# Substitutions in a nanobody against a Lachnospiraceae heme-binding protein

An isoleucine at the very end of the target chain, just beyond a helix, offered a hydrophobic handle at the edge of this binding site. The target was a heme-binding protein from Lachnospiraceae, possibly a single domain of it, and the binder was a nanobody of 121 residues. All structures and binding outcomes here were computational predictions, not measured in the lab.

Target sequence: MVGRQLYNDSCLIKTERGILKMINLILANKIINKVQKKAKDMNIKVVVAISDASGNPISIQCMDGAFLGSFDIALNKAFTSAAFQMSTETLSVLAKPEASLYGIQFTNHGKVVIFGGGDVIKFKNCIVGAIGVSGGSAEEDIELATHGKLLCEEEISQSISKSTELI

Starting nanobody: QVQLVESGGGSVQAGGSLRLSCAASGYYPSILVIAWFRQAPGKGDERVAVIELIDGEANYADSVKGRFTISQDNAKNTVYLQMNSLKPEDTALYYCASVSLTPDYEHEINWGQGTQVTVSS

Co-folded model of the target and the binder:
Amino acid sequence: MVGRQLYNDSCLIKTERGILKMINLILANKIINKVQKKAKDMNIKVVVAISDASGNPISIQCMDGAFLGSFDIALNKAFTSAAFQMSTETLSVLAKPEASLYGIQFTNHGKVVIFGGGDVIKFKNCIVGAIGVSGGSAEEDIELATHGKLLCEEEISQSISKSTELI
Amino acid sequence: QVQLVESGGGSVQAGGSLRLSCAASGYYPSILVIAWFRQAPGKGDERVAVIELIDGEANYADSVKGRFTISQDNAKNTVYLQMNSLKPEDTALYYCASVSLTPDYEHEINWGQGTQVTVSS
């Protein structure tokens, strides 16, 4: 069930040198900075993590005064979203008591987060990375993760559009 | 820096087929798009096909639509141009170009040297 929808076959870019990366450290840090600015406007202190499409961390930054526990949670929100190809809010609905995936939070050595604030970053139908935010309420973390997701997706889309215009 | 090497050119009679290859090496930036161009004798350059590598979306010049297909082999960092129903007017030097992102997140264009395609009547 879960593995069937992790990646679209047309989007799996493998080379002998590795997977094509759409999100490098510079882009990740730019997006994290923008999410942190929005968190400051919301008067909350968060940890923001961005990972590649495989869930490997690219960058994670802690605002001064963010909770110690938010580091692990933000990191694992990005991991969870990449690994299951859905937002952690979507997964939370499936993982409620009496739902079909109750108990999933205890798998993967406890790294699966079943509450909002994690999401995938996409280009069209292709997952290119993930973001995780922790430090506010679930709703605040979702808002911040959505903000970073959309900004990152816009940057990627513009880079691809510009690349076709340049040649 | 990305380096591009074309291969697969040659001579063929009208109505025939050829498959060109554009092999990329030196990869460390993300390659976003690869395009095939051609330059016929006495004419300017024409972009015949372009592919977005992340999702495989392709676009073609009107002169080759329905006859040429651009595709990618992600495992080999290679893009192909399958050319069918070739016409004498397809005779040209065919070369590929890439646009990639440098580690500084800037666009970098690299050009291949080209491979000759000759279509006889």

Residues are numbered sequentially along each chain, not by an antibody scheme. The site comprised the target's terminal helix and Ile167, a stretch from Lys21 to Leu27, and a patch around Phe123 and Lys124. Every substitution was made in the nanobody, and each round was compared with the parent sequence, the best design up to that point.

## Round 1: Ile54Tyr + His107Tyr

Ile54Tyr + His107Tyr was strongly disfavored by the calculation. In the parent, CDR2 residue Ile54 sat against the target's Met22, Phe123, Cys126 and Val128, while His107 in CDR3 lay along the terminal helix and hydrogen-bonded to the backbone of Ser159. The variant could not be placed reliably on the target. Larger rings may have crowded either site, but the two effects could not be separated.

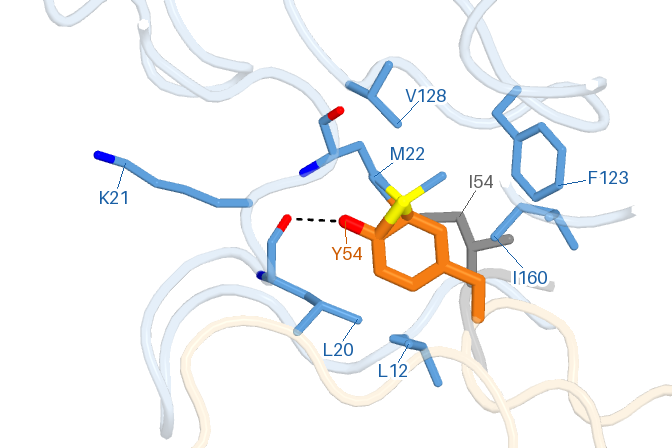
Ile54Tyr near target Met22, Phe123 and Val128, with the old side chain gray, the new one orange and target residues blue. The close-ups each come from a single predicted structure, whose polar contacts are dashed; some don't hold up in repeat predictions, and the text doesn't count them.

## Round 2: Ile54Lys + Val99Leu

With Ile54Lys + Val99Leu, predicted affinity decreased sharply. Val99 in CDR3 had rested on target Ser163 and Ile167, and Ile54 on its hydrophobic patch. Again no dependable binding geometry emerged. Burying a charged lysine among nonpolar side chains would be costly, although the longer leucine may also have contributed.

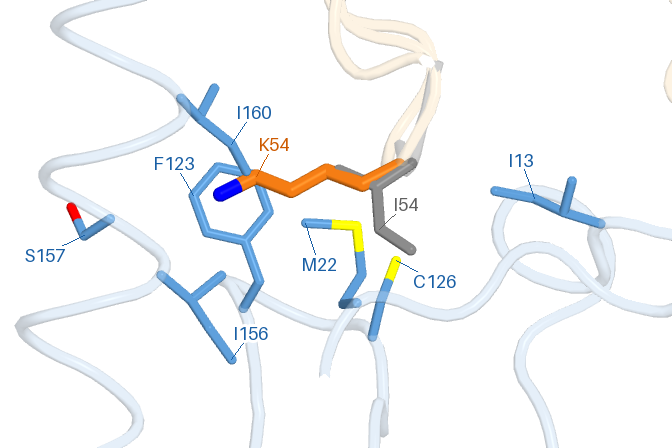
Ile54Lys, laid onto the parent's pose, near target Met22, Phe123 and Cys126.

## Round 3: Val33Ala + His107Phe

Val33Ala + His107Phe made the nanobody much less likely to bind, by the model. Alanine trimmed a CDR1 side chain that had touched target Ser163 and Ile167, and phenylalanine could not supply histidine's hydrogen bond to Ser159. Both changes plausibly loosened the hold on the helix, but the modelled complex was too uncertain to show how.

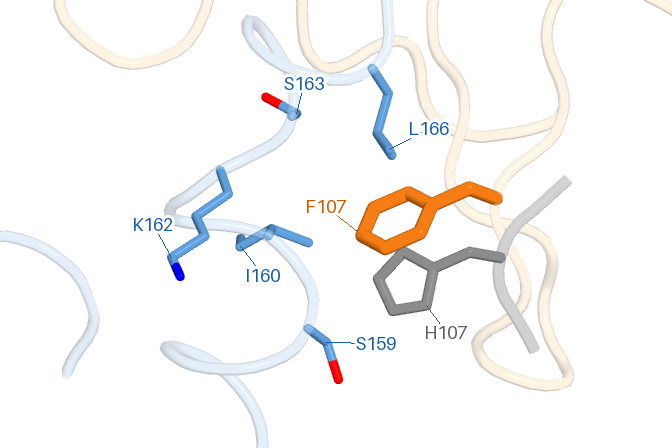
His107Phe beside target Ser159, Lys162, Ser163 and Leu166.

## Round 4: Pro103Glu + Ile109Val

Pro103Glu + Ile109Val increased predicted affinity. Glu103 in CDR3 kept the backbone hydrogen bond that proline had made to target Asn24, and the shorter Val109 touched Ile167 instead of Leu166. Elsewhere, the nanobody's Val99 reached Leu166 and its Tyr28 reached Arg17. Since glutamate added no contact itself, the benefit may have come from CDR3 settling differently. Both substitutions entered the parent sequence.

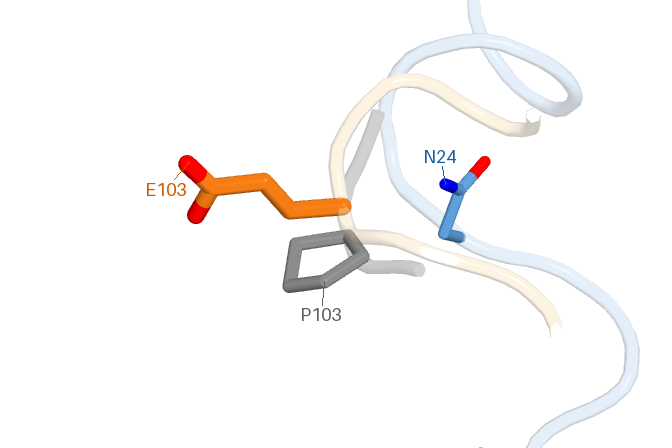
Pro103Glu next to target Asn24.

## Round 5: Ser30Arg + Asp55Leu

Ser30Arg + Asp55Leu brought a large decrease in predicted affinity. Arg30 in CDR1 retained serine's hydrogen bond to the target's Lys21 backbone, added one to Met22 and touched Leu20. In CDR2, Leu55 traded a salt bridge with target Lys124 for packing on that lysine and Phe123. The nanobody's Glu52 also lost its salt bridge, and Leu32 and Ile54 lost some packing. The new contacts apparently did not repay these losses, and the parent was kept.

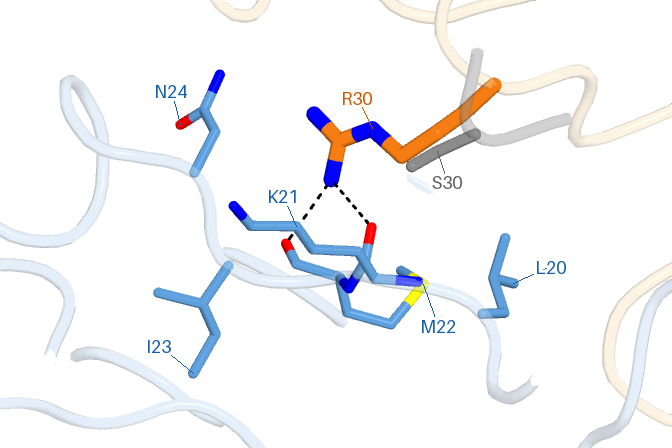
Ser30Arg along target Leu20, Lys21 and Met22.

## Round 6: Leu32His + Val99Leu

Leu32His + Val99Leu was disfavored by the calculation. His32 in CDR1 stayed on target Met22 but shifted from Ser163 to Ile160. Leu99 kept only Ser163, giving up Leu166 and Ile167. The nanobody's Ser30 lost its hydrogen bond to Lys21, although Pro29 gained a backbone bond there. Leucine at 99 had now appeared in two disfavored pairs, suggesting that compact valine fitted the helix end better.

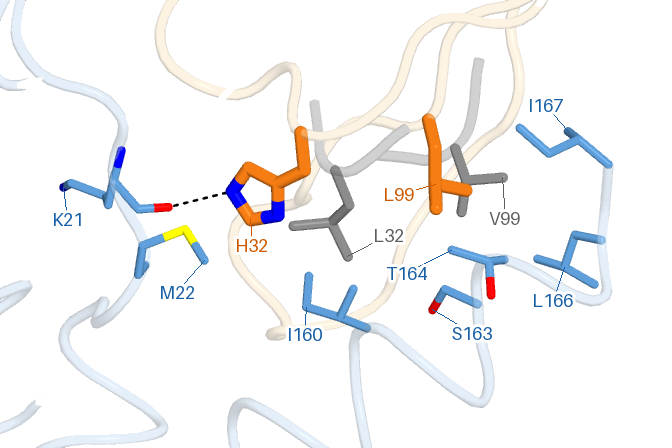
Leu32His and Val99Leu near target Met22, Ile160, Ser163, Leu166 and Ile167.

## Round 7: Pro29Tyr + Glu52Gln

The nanobody carrying Pro29Tyr + Glu52Gln was more likely to bind, by the model. Pro29 in CDR1 had made no consistent contact, whereas tyrosine lay against target Lys21, Ile23 and Asn24 and hydrogen-bonded to the backbone of the latter two. Gln52 in CDR2 gave up the salt bridge to Lys124 but stayed on Ile160, and the nanobody's Tyr28 and Asn74 lost peripheral contacts. The added aromatic surface was the likeliest source of the gain, though neither change was tested alone. This variant became the parent sequence.

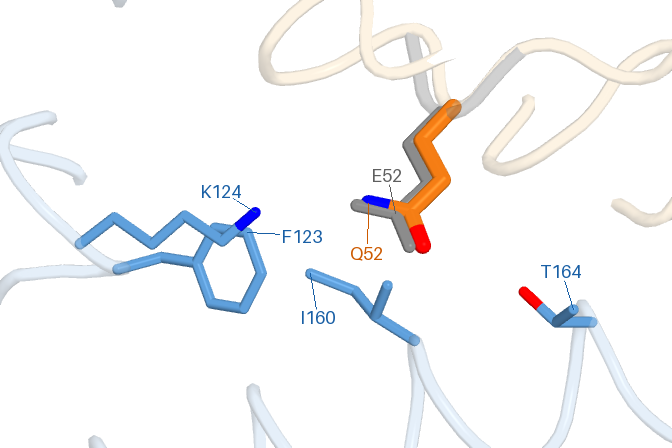
Glu52Gln near target Lys124 and Ile160.

## Round 8: Tyr28Phe + Leu101Phe

Predicted affinity decreased steeply with Tyr28Phe + Leu101Phe. Position 28 in CDR1 had no lasting contact with either ring. Leu101 in CDR3 had only grazed target Met22 and Ser159, and phenylalanine pressed more firmly on Ser159. These contacts did not explain the loss.

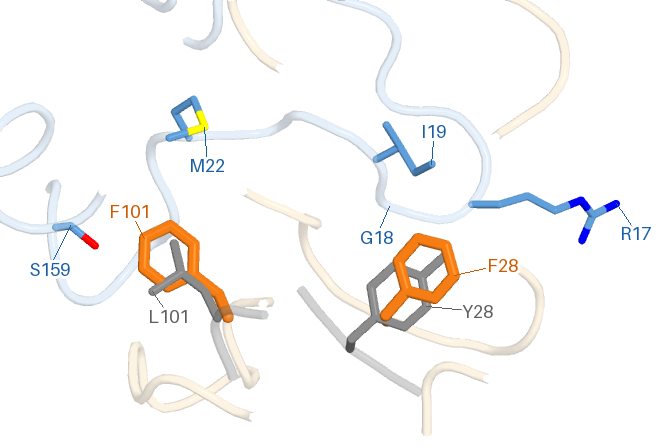
Leu101Phe and Tyr28Phe with target Arg17, Met22 and Ser159.

## Round 9: Val99Pro + Leu101Met

Val99Pro + Leu101Met was heavily disfavored by the calculation. Pro99 held on to target Ser163 and Ile167 but lost Leu166, and Met101 merely brushed Ser159. Despite some new helix contacts elsewhere, the nanobody's Ser30 and Tyr105 lost their hydrogen bonds to the backbone of Lys21 and Met22. Proline restricts the main chain and may have reshaped CDR3.

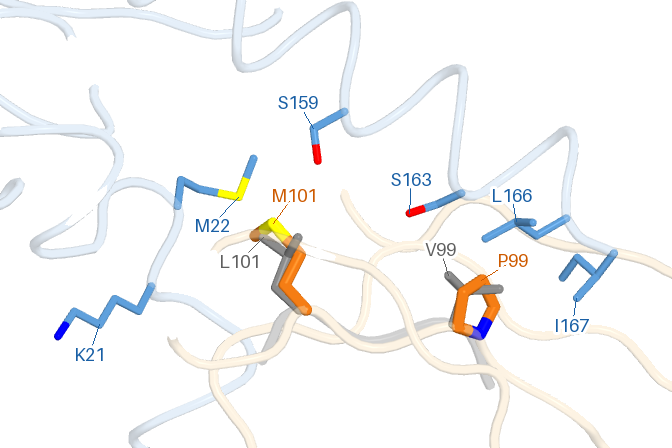
Val99Pro and Leu101Met near target Met22, Ser159, Ser163, Leu166 and Ile167.

## Round 10: Tyr105Gly + His107Tyr

Tyr105Gly + His107Tyr left the nanobody less likely to bind, by the model. Tyr105 in CDR3 had covered target Asn24 and Leu27 and hydrogen-bonded to the Met22 backbone, while glycine made only glancing contact with Asn24 and Ile26. Tyr107 kept a hydrogen bond to the Ser159 side chain but lost the one to its backbone, along with packing on Ser163. Either loss could have accounted for the result.

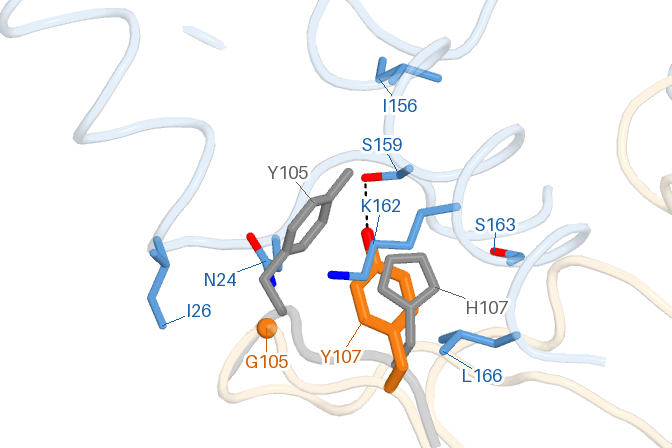
His107Tyr and Tyr105Gly with target Asn24, Ile26, Ser159 and Ser163.

## Round 11: Asp55Met + Glu103Tyr

Asp55Met + Glu103Tyr decreased predicted affinity. Met55 spread over target Cys11, Phe123, Lys124 and Cys126 at the cost of the salt bridge. Tyr103 preserved the backbone hydrogen bond to Asn24, which needs no particular side chain. As with leucine in round 5, nonpolar contact at 55 seemed a poor exchange for a carboxylate facing the lysine.

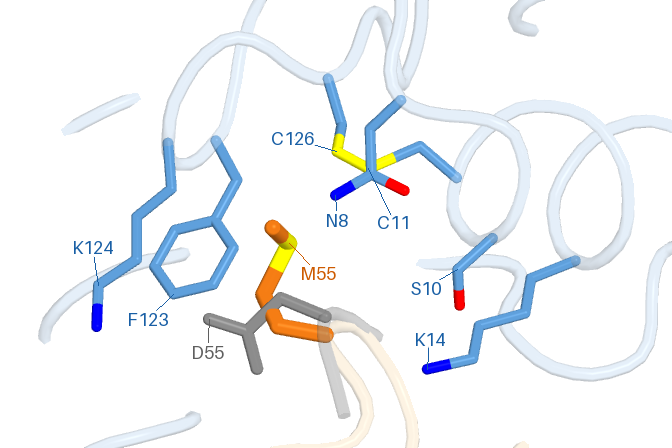
Asp55Met among target Cys11, Phe123, Lys124 and Cys126.

## Round 12: His107Phe + Val109Pro

The calculation disfavored His107Phe + Val109Pro. Phe107 covered the same helix residues as histidine but formed no hydrogen bond to target Ser159. Position 109 stayed marginal, skimming Ile167 instead of Leu166, and the nanobody's Ala35 lost touch with Ile167. This suggested that a ring alone was insufficient at 107, although the proline may have shared the responsibility.

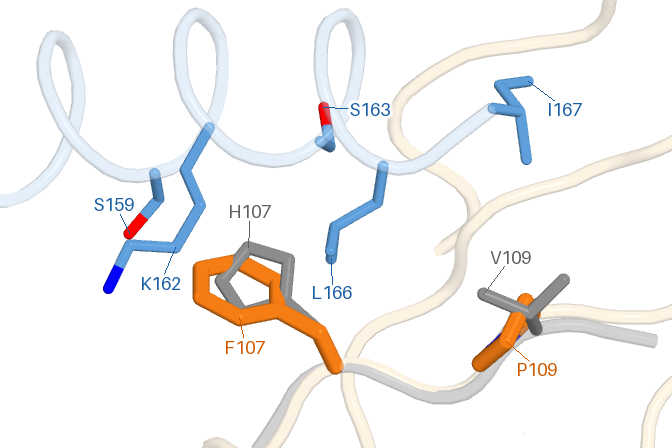
His107Phe and Val109Pro along target Ser159, Ser163, Leu166 and Ile167.

## Round 13: Val33Thr + Asp104Asn

After Val33Thr + Asp104Asn, predicted affinity was essentially unchanged. Threonine, similar in shape to valine, preserved the packing on target Ser163 and Ile167 and added a hydrogen bond to Ser163. That bond may only have offset the cost of taking a hydroxyl out of water. Position 104 in CDR3 remained at the fringe of Ile26. The parent sequence was retained.

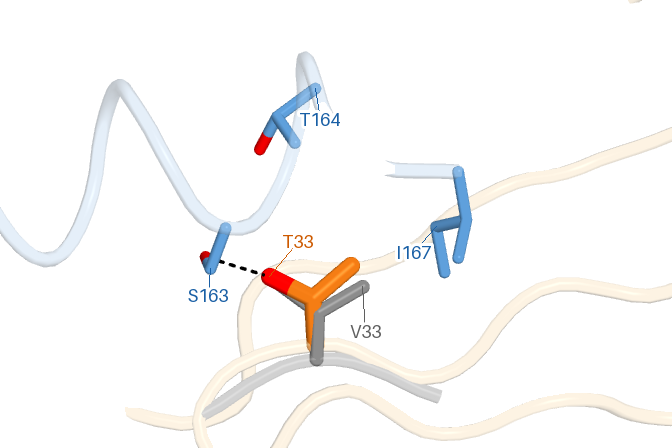
Val33Thr beside target Ser163 and Ile167.

## Round 14: Val33Ser + Tyr105Trp

Val33Ser + Tyr105Trp was about as likely to bind as the parent, by the model. Ser33 hydrogen-bonded to the side chain and backbone of target Ser163 but no longer reached Ile167. Trp105 lost the hydrogen bond to Met22 while extending its packing to Met22, Ile26 and Ser159. Gains and losses appeared to balance, and neither substitution was carried forward.

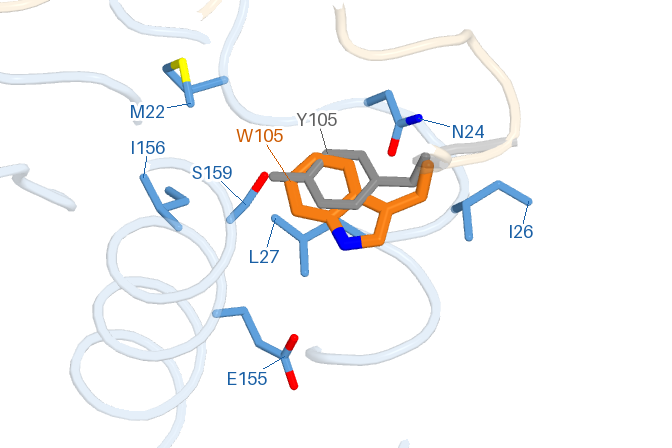
Tyr105Trp among target Met22, Asn24, Ile26, Leu27 and Ser159.

## Round 15: Asp104Asn + Glu108Tyr

Asp104Asn + Glu108Tyr produced a large decrease in predicted affinity. Asn104 still only skimmed target Ile26. Tyr108 in CDR3 hydrogen-bonded to the Ser163 backbone, where glutamate had made no regular contact. However, the nanobody's Tyr105 lost its packing on Asn24, and His107 lost its bond to the Ser159 side chain. Because Asp104Asn had been tolerated in round 13, Tyr108 was the likelier cause, perhaps by displacing its neighbors.

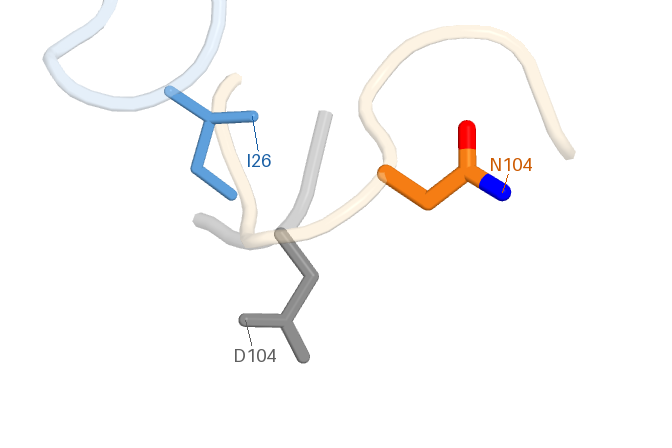
Asp104Asn next to target Ile26.

## Round 16: Tyr29Phe + Ile31Phe

The calculation was indifferent to Tyr29Phe + Ile31Phe. Phe29 lost the hydrogen bonds to target Ile23 and Asn24 but kept tyrosine's packing and added Met22. Phe31 in CDR1 gave up isoleucine's faint contact with Leu20. The ring at 29 therefore seemed to matter more than its hydroxyl. The parent stayed in place.

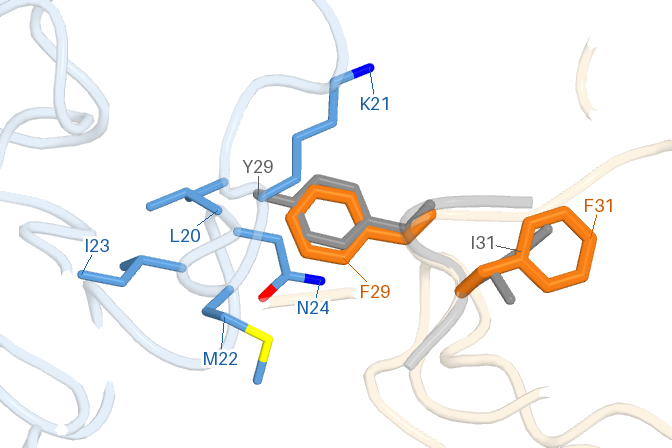
Tyr29Phe and Ile31Phe along target Leu20 to Asn24.

## Round 17: Tyr28Phe + His107Gln

With Tyr28Phe + His107Gln, the nanobody was less likely to bind, by the model. Gln107 kept the hydrogen bond to the target's Ser159 backbone but lost both the side-chain bond and the packing on that residue. Glutamine apparently reproduced only part of histidine's role. Phe28 again made no stable contact, but it had also appeared in the disfavored round 8, so an indirect cost remained possible.

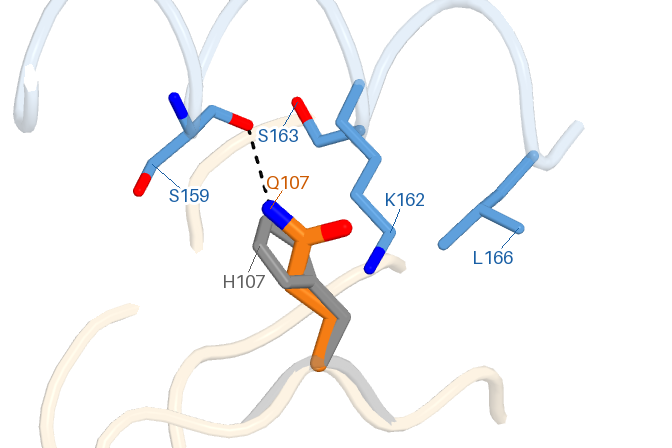
His107Gln beside target Ser159, Lys162, Ser163 and Leu166.

## The resulting design

The best design was the parent sequence from round 7, carrying Pro29Tyr + Glu52Gln + Pro103Glu + Ile109Val. The calculation strongly favored it over the starting nanobody and modelled its interface with confidence.

Final nanobody: QVQLVESGGGSVQAGGSLRLSCAASGYYYSILVIAWFRQAPGKGDERVAVIQLIDGEANYADSVKGRFTISQDNAKNTVYLQMNSLKPEDTALYYCASVSLTEDYEHEVNWGQGTQVTVSS

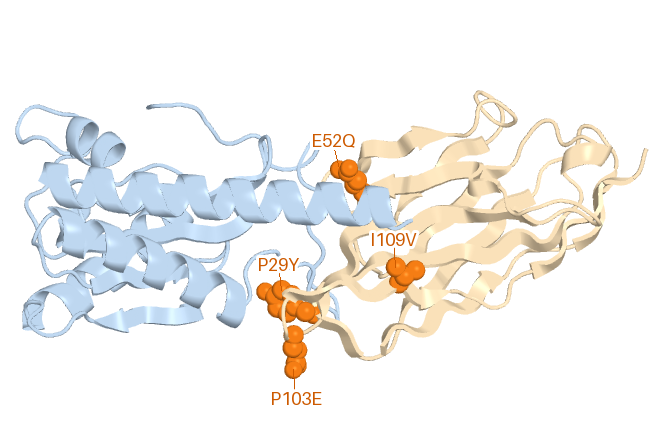
The final complex, with the target pale blue, the nanobody pale orange and the side chains that differ from the start as orange spheres.

## What this target wants from a binder

Because substitutions came in pairs, preferences at single positions are inferences. Along the target's terminal helix, the predictions favored histidine at nanobody position 107, which combined packing with hydrogen bonds to Ser159. Around target Leu166 and Ile167, they favored compact Val99, supported by Ala35, Phe37 and Ala97. Position 33 accepted valine, threonine or, alongside Trp105, serine.

On the target's Lys21 to Leu27 stretch, the predictions favored aromatic side chains: tyrosine or phenylalanine at nanobody position 29, and tyrosine or tryptophan at 105. Ser30 and the main chain of residue 103 supplied hydrogen bonds, while Leu32 and Ile54 covered target Met22, with Ile54 also reaching Phe123. Target Lys124 was met by the acidic Asp55 and Glu57, and position 52 did not need a charge.

The calculations argued against tyrosine or lysine at 54, nonpolar replacements for Asp55, leucine or proline at 99, glycine at 105, tyrosine at 108, and each replacement tried for Leu101 or His107. Extra contacts tended not to raise predicted affinity when they came at the expense of established ones.